Biochemist: The target is a CDI immunity protein domain-containing protein from Burkholderiaceae.

Target sequence: MDYFKEAFGGFHPLFDQDAALKLALDVIFADHRLDDLISVISFEERVAGIGGEPGWIIEHREEFDEGWPQGSTFRSFVEPEVYPMENPEFYCDDKTFRRYVEAIANVYEVRHPERKQDLDRLKAALSGL

Starting antibody Fv: VH: EVQLVQSGAEVKKPGESLKISCKGSGYTSSFIAIHWVRQAPGQRLEWMGSIFPIIDFLAYNQKFKDRFVFSLDTSVSTAYLQISSLKAEDTAVYYCARQYFAYLDYWGQGTTVTVSS VL: DIQMTQSPSSVSASVGDRVTITCSASQGSSYGFNWYQQKPGKAPKLLIYHASSLHSGVPSRFSGSGSGTDFTLTISSLQPEDFATYYCQYMYNGLVTFGGGTKLEIK

Modelled complex:
């Protein structure tokens, strides 16, 4: 089920600079992996990232990470071997990441009202960003 | 368990068309793509192309951009390969295979196509 | 285009032998590098993914190694069921290239 057209308006997954984040969030929400997403947002117990299946990663910046753009805290990445994407990597700050997650979570809530409790936990985690 | 079941063998004449089906089952998570691979008698494996349903993209080996059309019907979890204007050199076994990460973990049993004049 | 050179094209060996098959790519990485086994009349089966990871159910006598552009499949002690054709394969941007294959025959 395709979330990102409704959540983000126009979207070109092959060419958009933010394609890695949009693709990863679409898969996360399609597979109902809200607890995993909460873990990387909260960064508690040093859960630095989620993914590895099916070839995408969202990760939180760790204390000693080098080479990240100034101000960035999240990295989205699609393994370049997996998808024909021009921009397999996207860095963003807390406020940008929150904006993307909120946009798709709003669409998800309409489609899955039975998951309100899980979504409330996600929204609480996002408020800490 | 993931399974890919292909349609049966085909015997055709040059100039005819055919459509091979590849029905998938047993998926527990999103999959990335279905690939089509050809093997002529006694020859090596030859990648034809793939369909990526999430990003709505078709990737073709340049050799197969003509006469070969990939499609997917998600309502019945079935991928299709359509070959038009068949030639004798299209005689081969055609496989579908599922992409998981950057590898092809499950393969259909193959569809033997014979094109004879 | 990625160019793949697999060697040898054939090898004759006895049960119990160690066999090594090599594959060189014009570019690549271990993440997209895989090995398949194919028996006559059968579909290929995945043996090794990510250059060195054994697929579920594959015997431990199979191993893969290598990085960058040079990769090796090793069978440490051949069994009768190992006589087959072996293919290296590389995937990048969802595009696939197979090596030419190595036919492993009983001596």
């Amino acid at each position: 089920m395709d979330y990102f057209k409704e959540a983000f308006g126009g979207f070109h997954p092959l060419f958009d600079q933010d394609a890695a984040l949009k693709l990863a969030l679409d898969v996360i929400f399609a597979d109902h992996r809200l607890d995993d997403l909460i873990s990387v947002i909260s960064f508690e117990e040093r859960v630095a990232g989620i993914g590895g299946e099916p070839g995408w990663i969202i990760e939180h910046r760790e204390e000693f990470d080098e080479g990240w753009p100034q101000g960035s805290t999240f990295r989205s990445f699609v393994e370049p071997e997996v998808y024909p994407m021009e921009n397999p990597e996207f860095y963003c700050d807390d406020k940008t990441f929150r904006r993307y997650v909120e946009a798709i979570a709003n669409v998800y809530e309409v489609r899955h009202p039975e998951r309100k409790q899980d979504l409330d936990r996600l929204k609480a985690a996002l408020s800490g960003l | 368990e993931v399974q890919l079941v292909q349609s049966g063998a085909e015997v055709k004449k040059p100039g005819e068309s055919l459509k091979i089906s590849c029905k998938g089952s047993g998926y527990t998570s999103s999959f990335i793509a279905i690939h089509w691979v050809r093997q002529a008698p006694g020859q090596r494996l030859e990648w034809m192309g793939s369909i990526f349903p999430i990003i709505d993209f078709l990737a073709y080996n340049q050799k197969f951009k003509d006469r070969f059309v990939f499609s997917l019907d998600t309502s019945v979890s079935t991928a299709y390969l359509q070959i038009s204007s068949l030639k004798a050199e299209d005689t081969a076994v055609y496989y579908c295979a599922r992409q998981y990460f950057a590898y092809l973990d499950y393969w259909g049993q193959g569809t033997t196509v014979t094109v004879s004049s | 285009d990625i160019q793949m050179t697999q060697s040898p094209s054939s090898v004759s060996a006895s049960v119990g032998d160690r066999v090594t098959i090599t594959c060189s790519a014009s570019q690549g990485s271990s993440y997209g590098f895989n090995w398949y086994q194919q028996k006559p009349g059968k579909a290929p089966k995945l043996l090794i993914y990510h250059a060195s990871s054994l697929h579920s159910g594959v015997p431990s006598r199979f191993s893969g190694s290598g990085s960058g552009t040079d990769f090796t499949l090793t069978i440490s002690s051949l069994q009768p069921e190992d006589f087959a054709t072996y293919y290296c394969q590389y995937m990048y941007n969802g595009l696939v290239t197979f090596g030419g294959g190595t036919k492993l025959e009983i001596k």

Structural biologist: All structures and binding effects here are predictions from a model, not experimental findings.

Biochemist: Numbering each chain sequentially, the first trial is light-chain G32Y and Y92I. What happens?

Structural biologist: The pair is computed to be unfavorable. It adds an aromatic ring to CDR-L1 and removes one from CDR-L3. The model cannot place either the starting antibody or this variant reliably on the target, so there are no trustworthy contacts to compare. The starting design remains the running best.

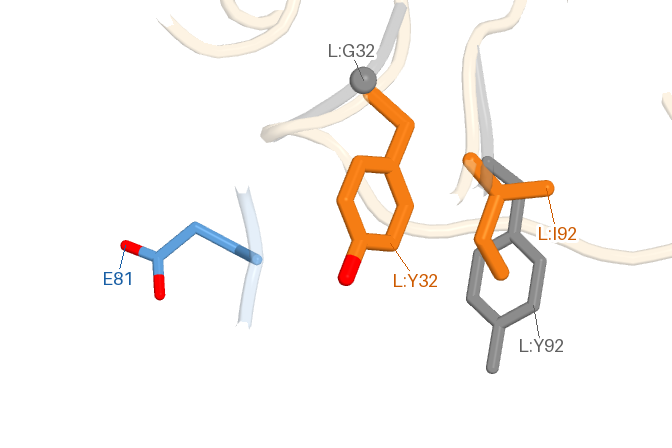
Light-chain G32Y and Y92I near target E81, with the old binder overlaid on the new pose; in the close-ups, old side chains are gray, new ones orange and target residues blue. In every panel, a dashed line is a polar contact in that particular model; the text goes by what most predictions agree on, which may be fewer bonds.

Biochemist: What about heavy-chain F57L and Q99W with light-chain M91R and G94W?

Structural biologist: That variant is less likely to bind, by the model. It puts a bulky tryptophan in each CDR3, adds a positive charge to CDR-L3 and takes a ring from CDR-H2. The binding position is still uncertain, and no single mutation can be blamed.

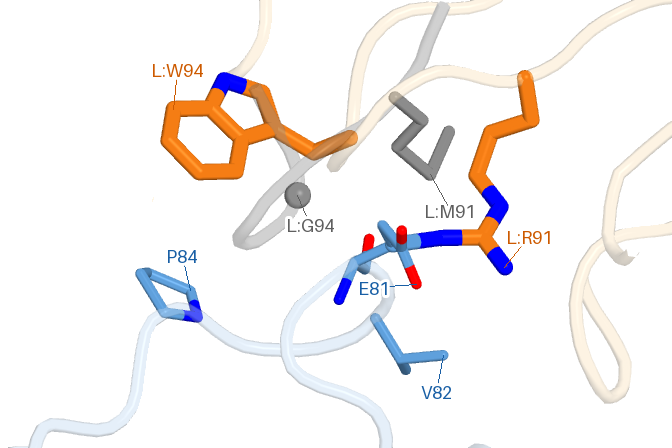
Light-chain G94W and M91R with target E81, V82 and P84.

Biochemist: Next come heavy-chain F52L, I55V and A102D.

Structural biologist: The calculation disfavors them. Two hydrophobic side chains in CDR-H2 shrink, and CDR-H3 gains an acid. Less hydrophobic surface could be a handicap, but without a dependable pose that is only a guess.

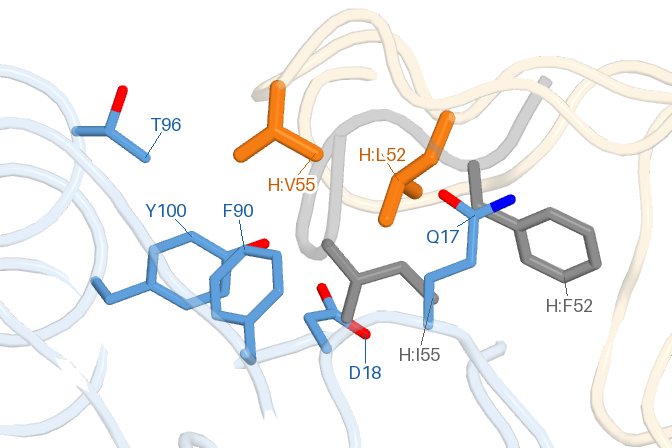
Heavy-chain I55V and F52L with target Q17, D18, F90, T96 and Y100, the old binder overlaid on the new pose.

Biochemist: And heavy-chain I32F and F57M, together with light-chain Y31K and N93Y?

Structural biologist: This is expected to be a weaker binder than the start. Rings arrive in CDR-H1 and CDR-L3 and leave CDR-H2 and CDR-L1. Rearranging the aromatics this way does not settle the antibody on a site, so contacts offer no explanation.

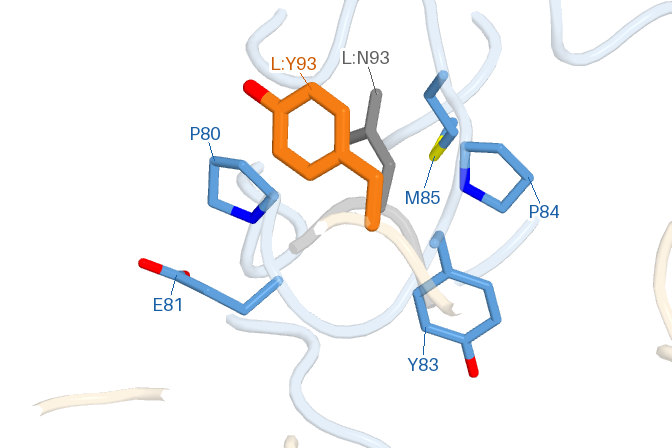
Light-chain N93Y with target P80, E81, Y83, P84 and M85.

Biochemist: How does heavy-chain F52I with I55F fare?

Structural biologist: Predicted binding is essentially unchanged. The pair moves a phenylalanine along CDR-H2 while keeping the loop's composition. The two effects might cancel or both be small, and the pose is too doubtful to tell. The pair is not kept.

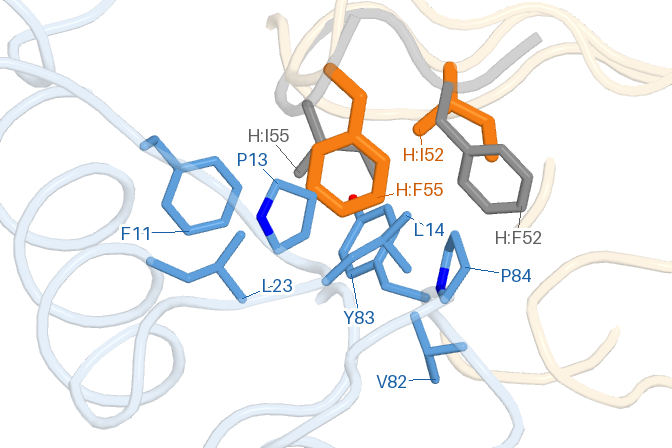
Heavy-chain I55F and F52I with target F11, P13, L14, L23, V82, Y83 and P84.

Biochemist: Then heavy-chain I32F and I55V with light-chain N93D?

Structural biologist: Together they are computed to be unfavorable, again with no reliable placement. Both heavy-chain mutations have appeared in other disfavored combinations, but neither has been tested alone. The running best is still the start.

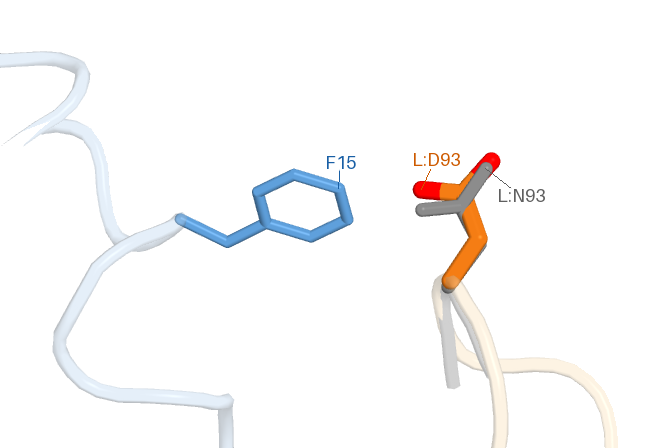
Light-chain N93D near target F15, with the old binder overlaid on the new pose.

Biochemist: What do heavy-chain F57Y and light-chain M91S and N93V do?

Structural biologist: This variant is predicted to bind more tightly, and it becomes the running best. Where the start had no credible pose, there is now a defined interface. Heavy-chain Y57, in CDR-H2, lies against target P13, L14 and P84. In CDR-L3, light-chain S91 grazes target E81, and light-chain V93 forms a backbone-to-backbone hydrogen bond with target P80.

Proline rings make good partners for an aromatic face, which may suit the tyrosine, although phenylalanine offered a ring too. The valine's hydrogen bond does not use its side chain, so any help it gives may come from shaping the loop. The three mutations share the credit.

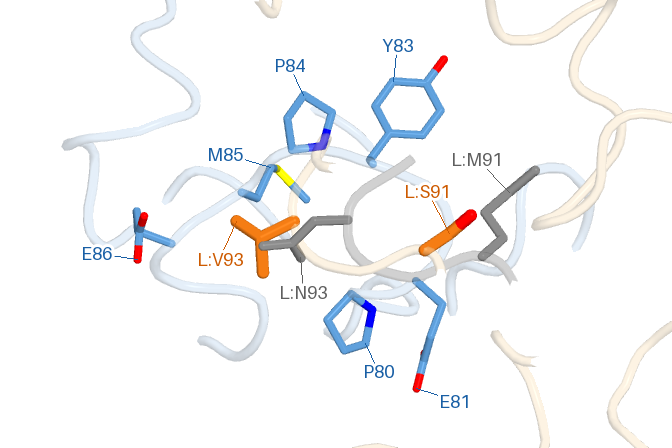
Light-chain N93V and M91S with target P80, E81, Y83, P84, M85 and E86.

Biochemist: On that background, what about heavy-chain I55F alone?

Structural biologist: The calculation favors it, and it is carried forward. The isoleucine already touched target F11, P13, Y83 and P84. Phenylalanine keeps those partners and also reaches target L23, in a helix, and M85, in a loop. I infer that the larger ring fills this hydrophobic patch more completely. The same mutation brought no gain alongside heavy-chain F52I, but both its companion and the background differed there.

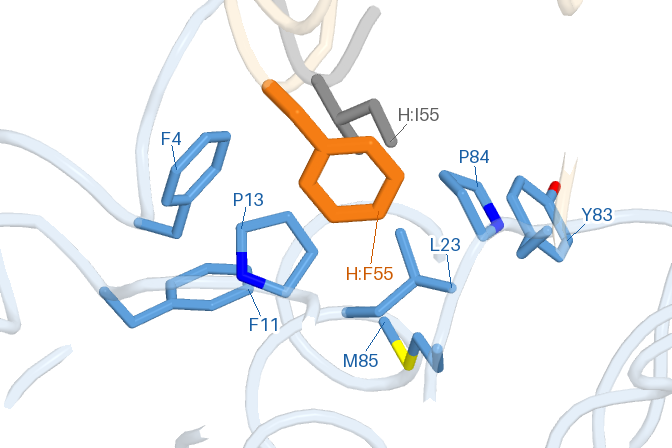
Heavy-chain I55F with target F4, F11, P13, L23, Y83, P84 and M85.

Biochemist: Now heavy-chain L58P.

Structural biologist: The model expects a weaker binder, so the running best keeps its leucine. That CDR-H2 residue has no consistent contact with the target, yet with proline the pose becomes uncertain. Proline restricts the backbone and could shift the neighboring heavy-chain Y57 in this background, but the contacts do not establish a cause.

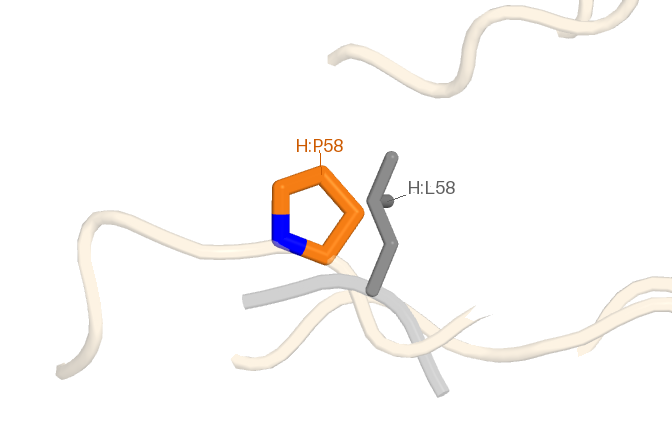
Heavy-chain L58P, with no target residue close enough to be drawn.

Biochemist: And light-chain H55Q?

Structural biologist: It is computed to be roughly neutral and is not retained. Neither histidine nor glutamine at this CDR-L2 position makes lasting contact with the target, which fits a polar exchange having little effect.

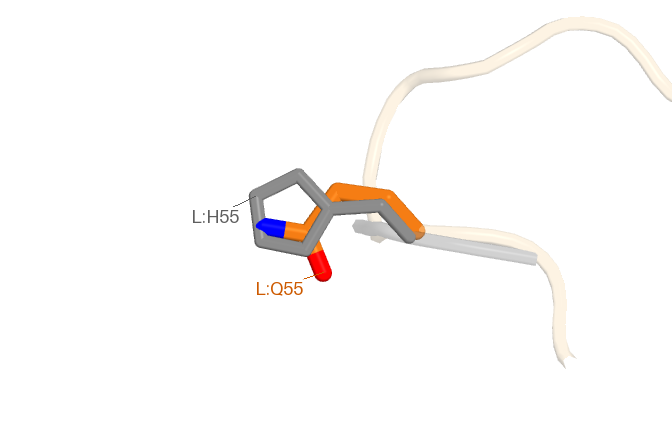
Light-chain H55Q, with the old binder overlaid on the new pose and no target residue near enough to show.

Biochemist: The next trial combines heavy-chain P53I, L58P and F101S with light-chain S53T.

Structural biologist: That design is more likely to bind, by the model, and all four mutations join the running best. Only heavy-chain position 101, in CDR-H3, touches the target. Its phenylalanine rested against target E53 and P54, whereas the serine just brushes target P54 and V82. Elsewhere, heavy-chain D56 loses a salt bridge to target K5, and heavy-chain Y57 loses contact with target L14.

These mostly reduced contacts do not explain the gain. Heavy-chain L58P was disfavored alone, so either its companions outweigh it or it behaves differently here. Removing the proline at heavy-chain 53 might let CDR-H2 accommodate one at 58, but no variant isolates that.

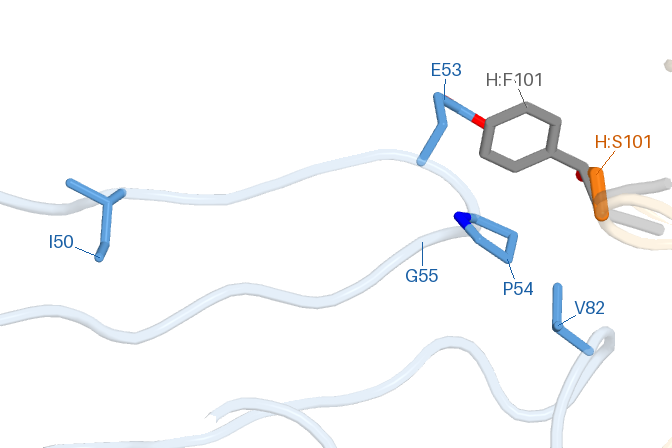
Heavy-chain F101S with target I50, E53, P54, G55 and V82.

Biochemist: What follows from heavy-chain F31D and light-chain L95E?

Structural biologist: Tighter binding is predicted, and both are carried forward. They replace hydrophobic residues in CDR-H1 and CDR-L3 with acids. Neither position engages the target consistently before or after, so the contacts leave this unexplained. Charged side chains may simply suit these spots better if they face water.

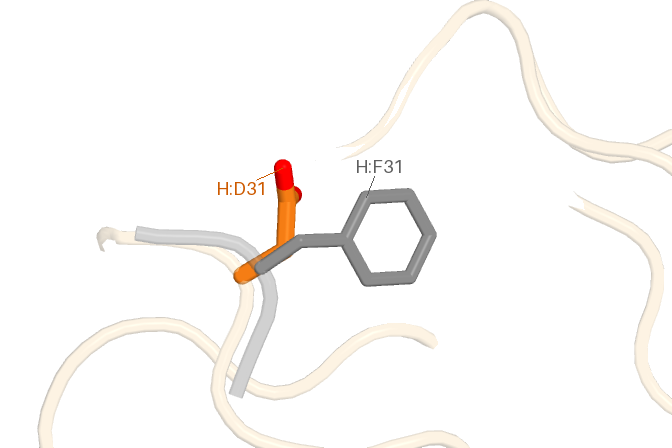
Heavy-chain F31D, with no target residue within drawing range.

Biochemist: How about heavy-chain F52S and F55L with light-chain Y92G?

Structural biologist: This is expected to be a far weaker binder, and it is dropped. In the running best, heavy-chain F52 sits against target P84, and light-chain Y92 against target P80. Heavy-chain F55 nestles among target F4, F11, P13, L23, Y83, P84 and M85. With all three rings gone, the model can no longer place the antibody reliably. Lost hydrophobic packing is the likely reason, though each ring's share is unknown.

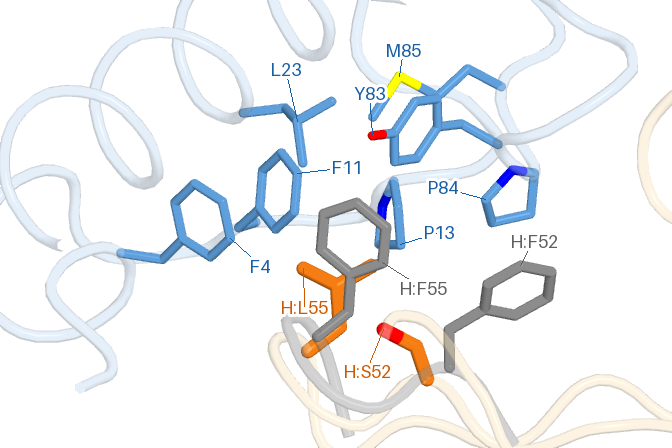
Heavy-chain F55L and F52S with target F4, F11, P13, L23, Y83, P84 and M85, the variant overlaid on the earlier design's pose.

Biochemist: Next, heavy-chain Y100W and A102P.

Structural biologist: The calculation strongly disfavors the pair, so the running best stands. The tyrosine only skimmed target E53, while the tryptophan hydrogen-bonds to it. The alanine touched target E81, and the proline touches both E81 and V82. Those additions do not account for the result. A bulkier ring and a more constrained backbone may strain CDR-H3, a cost that contacts alone would not reveal.

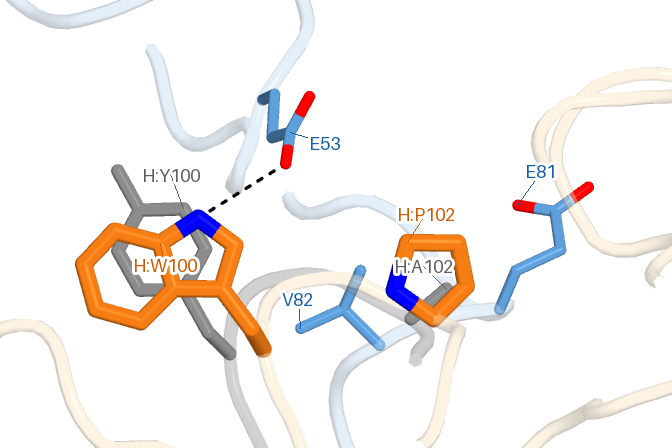
Heavy-chain A102P and Y100W with target E53, E81 and V82.

Biochemist: And heavy-chain Y57H and Y100W with light-chain Y31M?

Structural biologist: That variant is predicted to bind much more weakly and is set aside. Heavy-chain Y57 covered target P13 and P84, but histidine makes only glancing contact with target L14. Light-chain Y31, in CDR-L1, lay along target E79 and E81, and methionine retains only E81. The tryptophan, like the tyrosine it replaces, hardly reaches target E53. Losing broad tyrosine surfaces plausibly hurts, but heavy-chain Y100W appears in both this trial and the previous one and could contribute too.

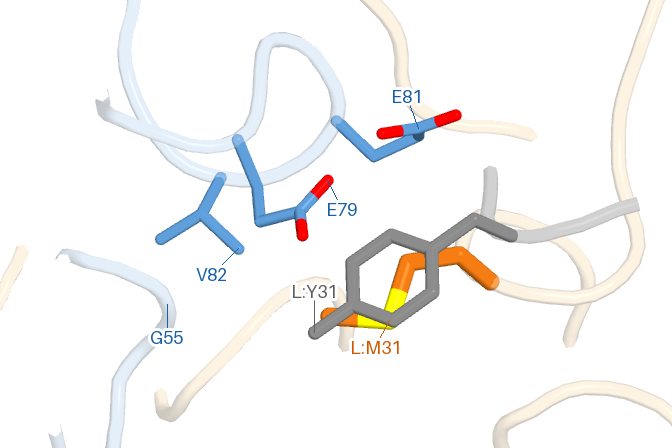
Light-chain Y31M with target G55, E79, E81 and V82.

Biochemist: What does light-chain G94L do alone?

Structural biologist: It is computed to be highly unfavorable, and the glycine stays. Glycine at this CDR-L3 position lightly touches target Y83 and P84. Leucine presses against target P84, but heavy-chain F55 loses that same proline, and light-chain V93 loses its contact with target M85. Heavy-chain Y57 regains target L14, evidently without compensating. The added side chain seems to crowd out better interactions, or the loop may need glycine's backbone flexibility.

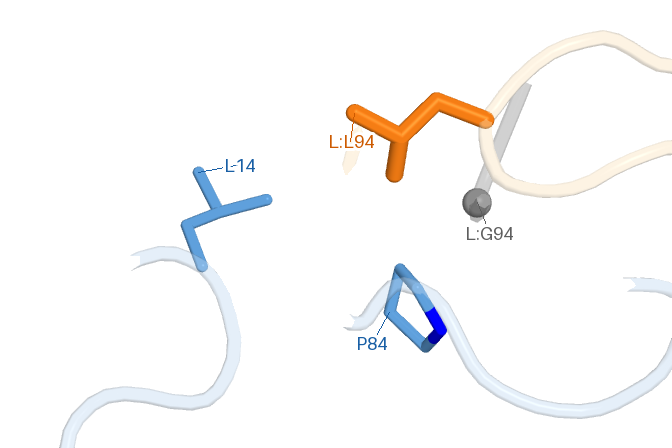
Light-chain G94L with target L14 and P84.

Biochemist: What about heavy-chain S29A with light-chain Y31G and G94Y?

Structural biologist: By the model, this design is far less likely to bind, and it is not kept. Heavy-chain S29 hydrogen-bonded to target D31, and alanine lacks the hydroxyl for that. Light-chain Y31G removes the ring beside target E79 and E81, while G94Y adds bulk next to target Y83 and P84. The pose becomes unreliable. The outcome fits the leucine result at light-chain 94, but any of the three could matter.

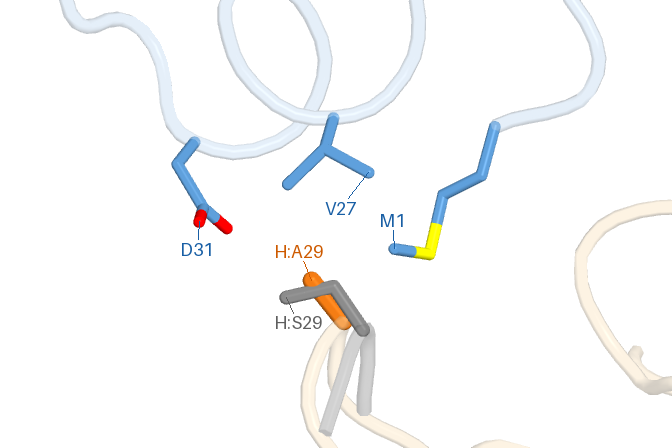
Heavy-chain S29A with target M1, V27 and D31.

Biochemist: Which design is best overall?

Structural biologist: The one carrying heavy-chain F31D, P53I, I55F, F57Y, L58P and F101S, with light-chain S53T, M91S, N93V and L95E. It is expected to be a far stronger binder than the start, and its modelled interface is confident.

Final design: VH: EVQLVQSGAEVKKPGESLKISCKGSGYTSSDIAIHWVRQAPGQRLEWMGSIFIIFDYPAYNQKFKDRFVFSLDTSVSTAYLQISSLKAEDTAVYYCARQYSAYLDYWGQGTTVTVSS VL: DIQMTQSPSSVSASVGDRVTITCSASQGSSYGFNWYQQKPGKAPKLLIYHASTLHSGVPSRFSGSGSGTDFTLTISSLQPEDFATYYCQYSYVGEVTFGGGTKLEIK

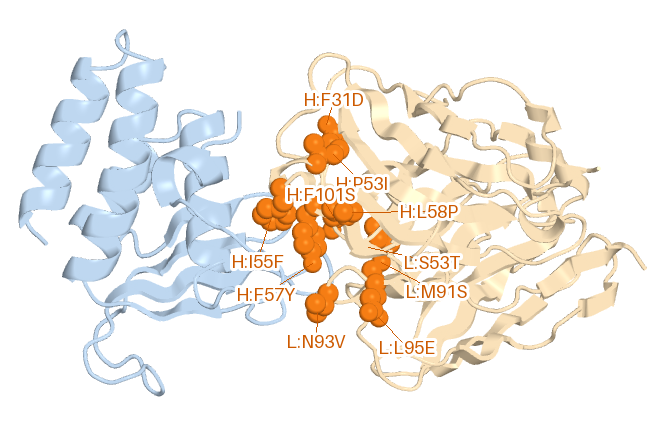
The whole final complex, with the target pale blue, the binder pale orange and the side chains that differ from the start as orange spheres.

Biochemist: So what does this target want from a binder?

Structural biologist: The predictions favor hydrophobic, largely aromatic coverage of the target loop from P80 to M85 and the adjoining patch around F11, P13 and L23. Phenylalanine at heavy-chain 55 has the clearest support, since it was tested alone. Around it, heavy-chain F52 and Y57 meet target prolines, heavy-chain I54 meets target L23, and heavy-chain I32 meets target P54, V82 and Y83. Light-chain Y31 and Y92 extend the aromatic coverage over target E79, P80 and E81. Light-chain V93 bonds to the backbone of target P80 and rests against P84 and M85.

Polar side chains complete the modelled interface. Heavy-chain S29 hydrogen-bonds to target D31, light-chain S29 to target E81, and heavy-chain Q99 to the backbone of target V82.

The predictions also favor staying small at light-chain 94, where glycine fares best, and keeping heavy-chain Y100 and A102, although those were changed only in combinations. They argue against stripping rings from the interface, and against adding bulk that gains one contact while displacing its neighbors.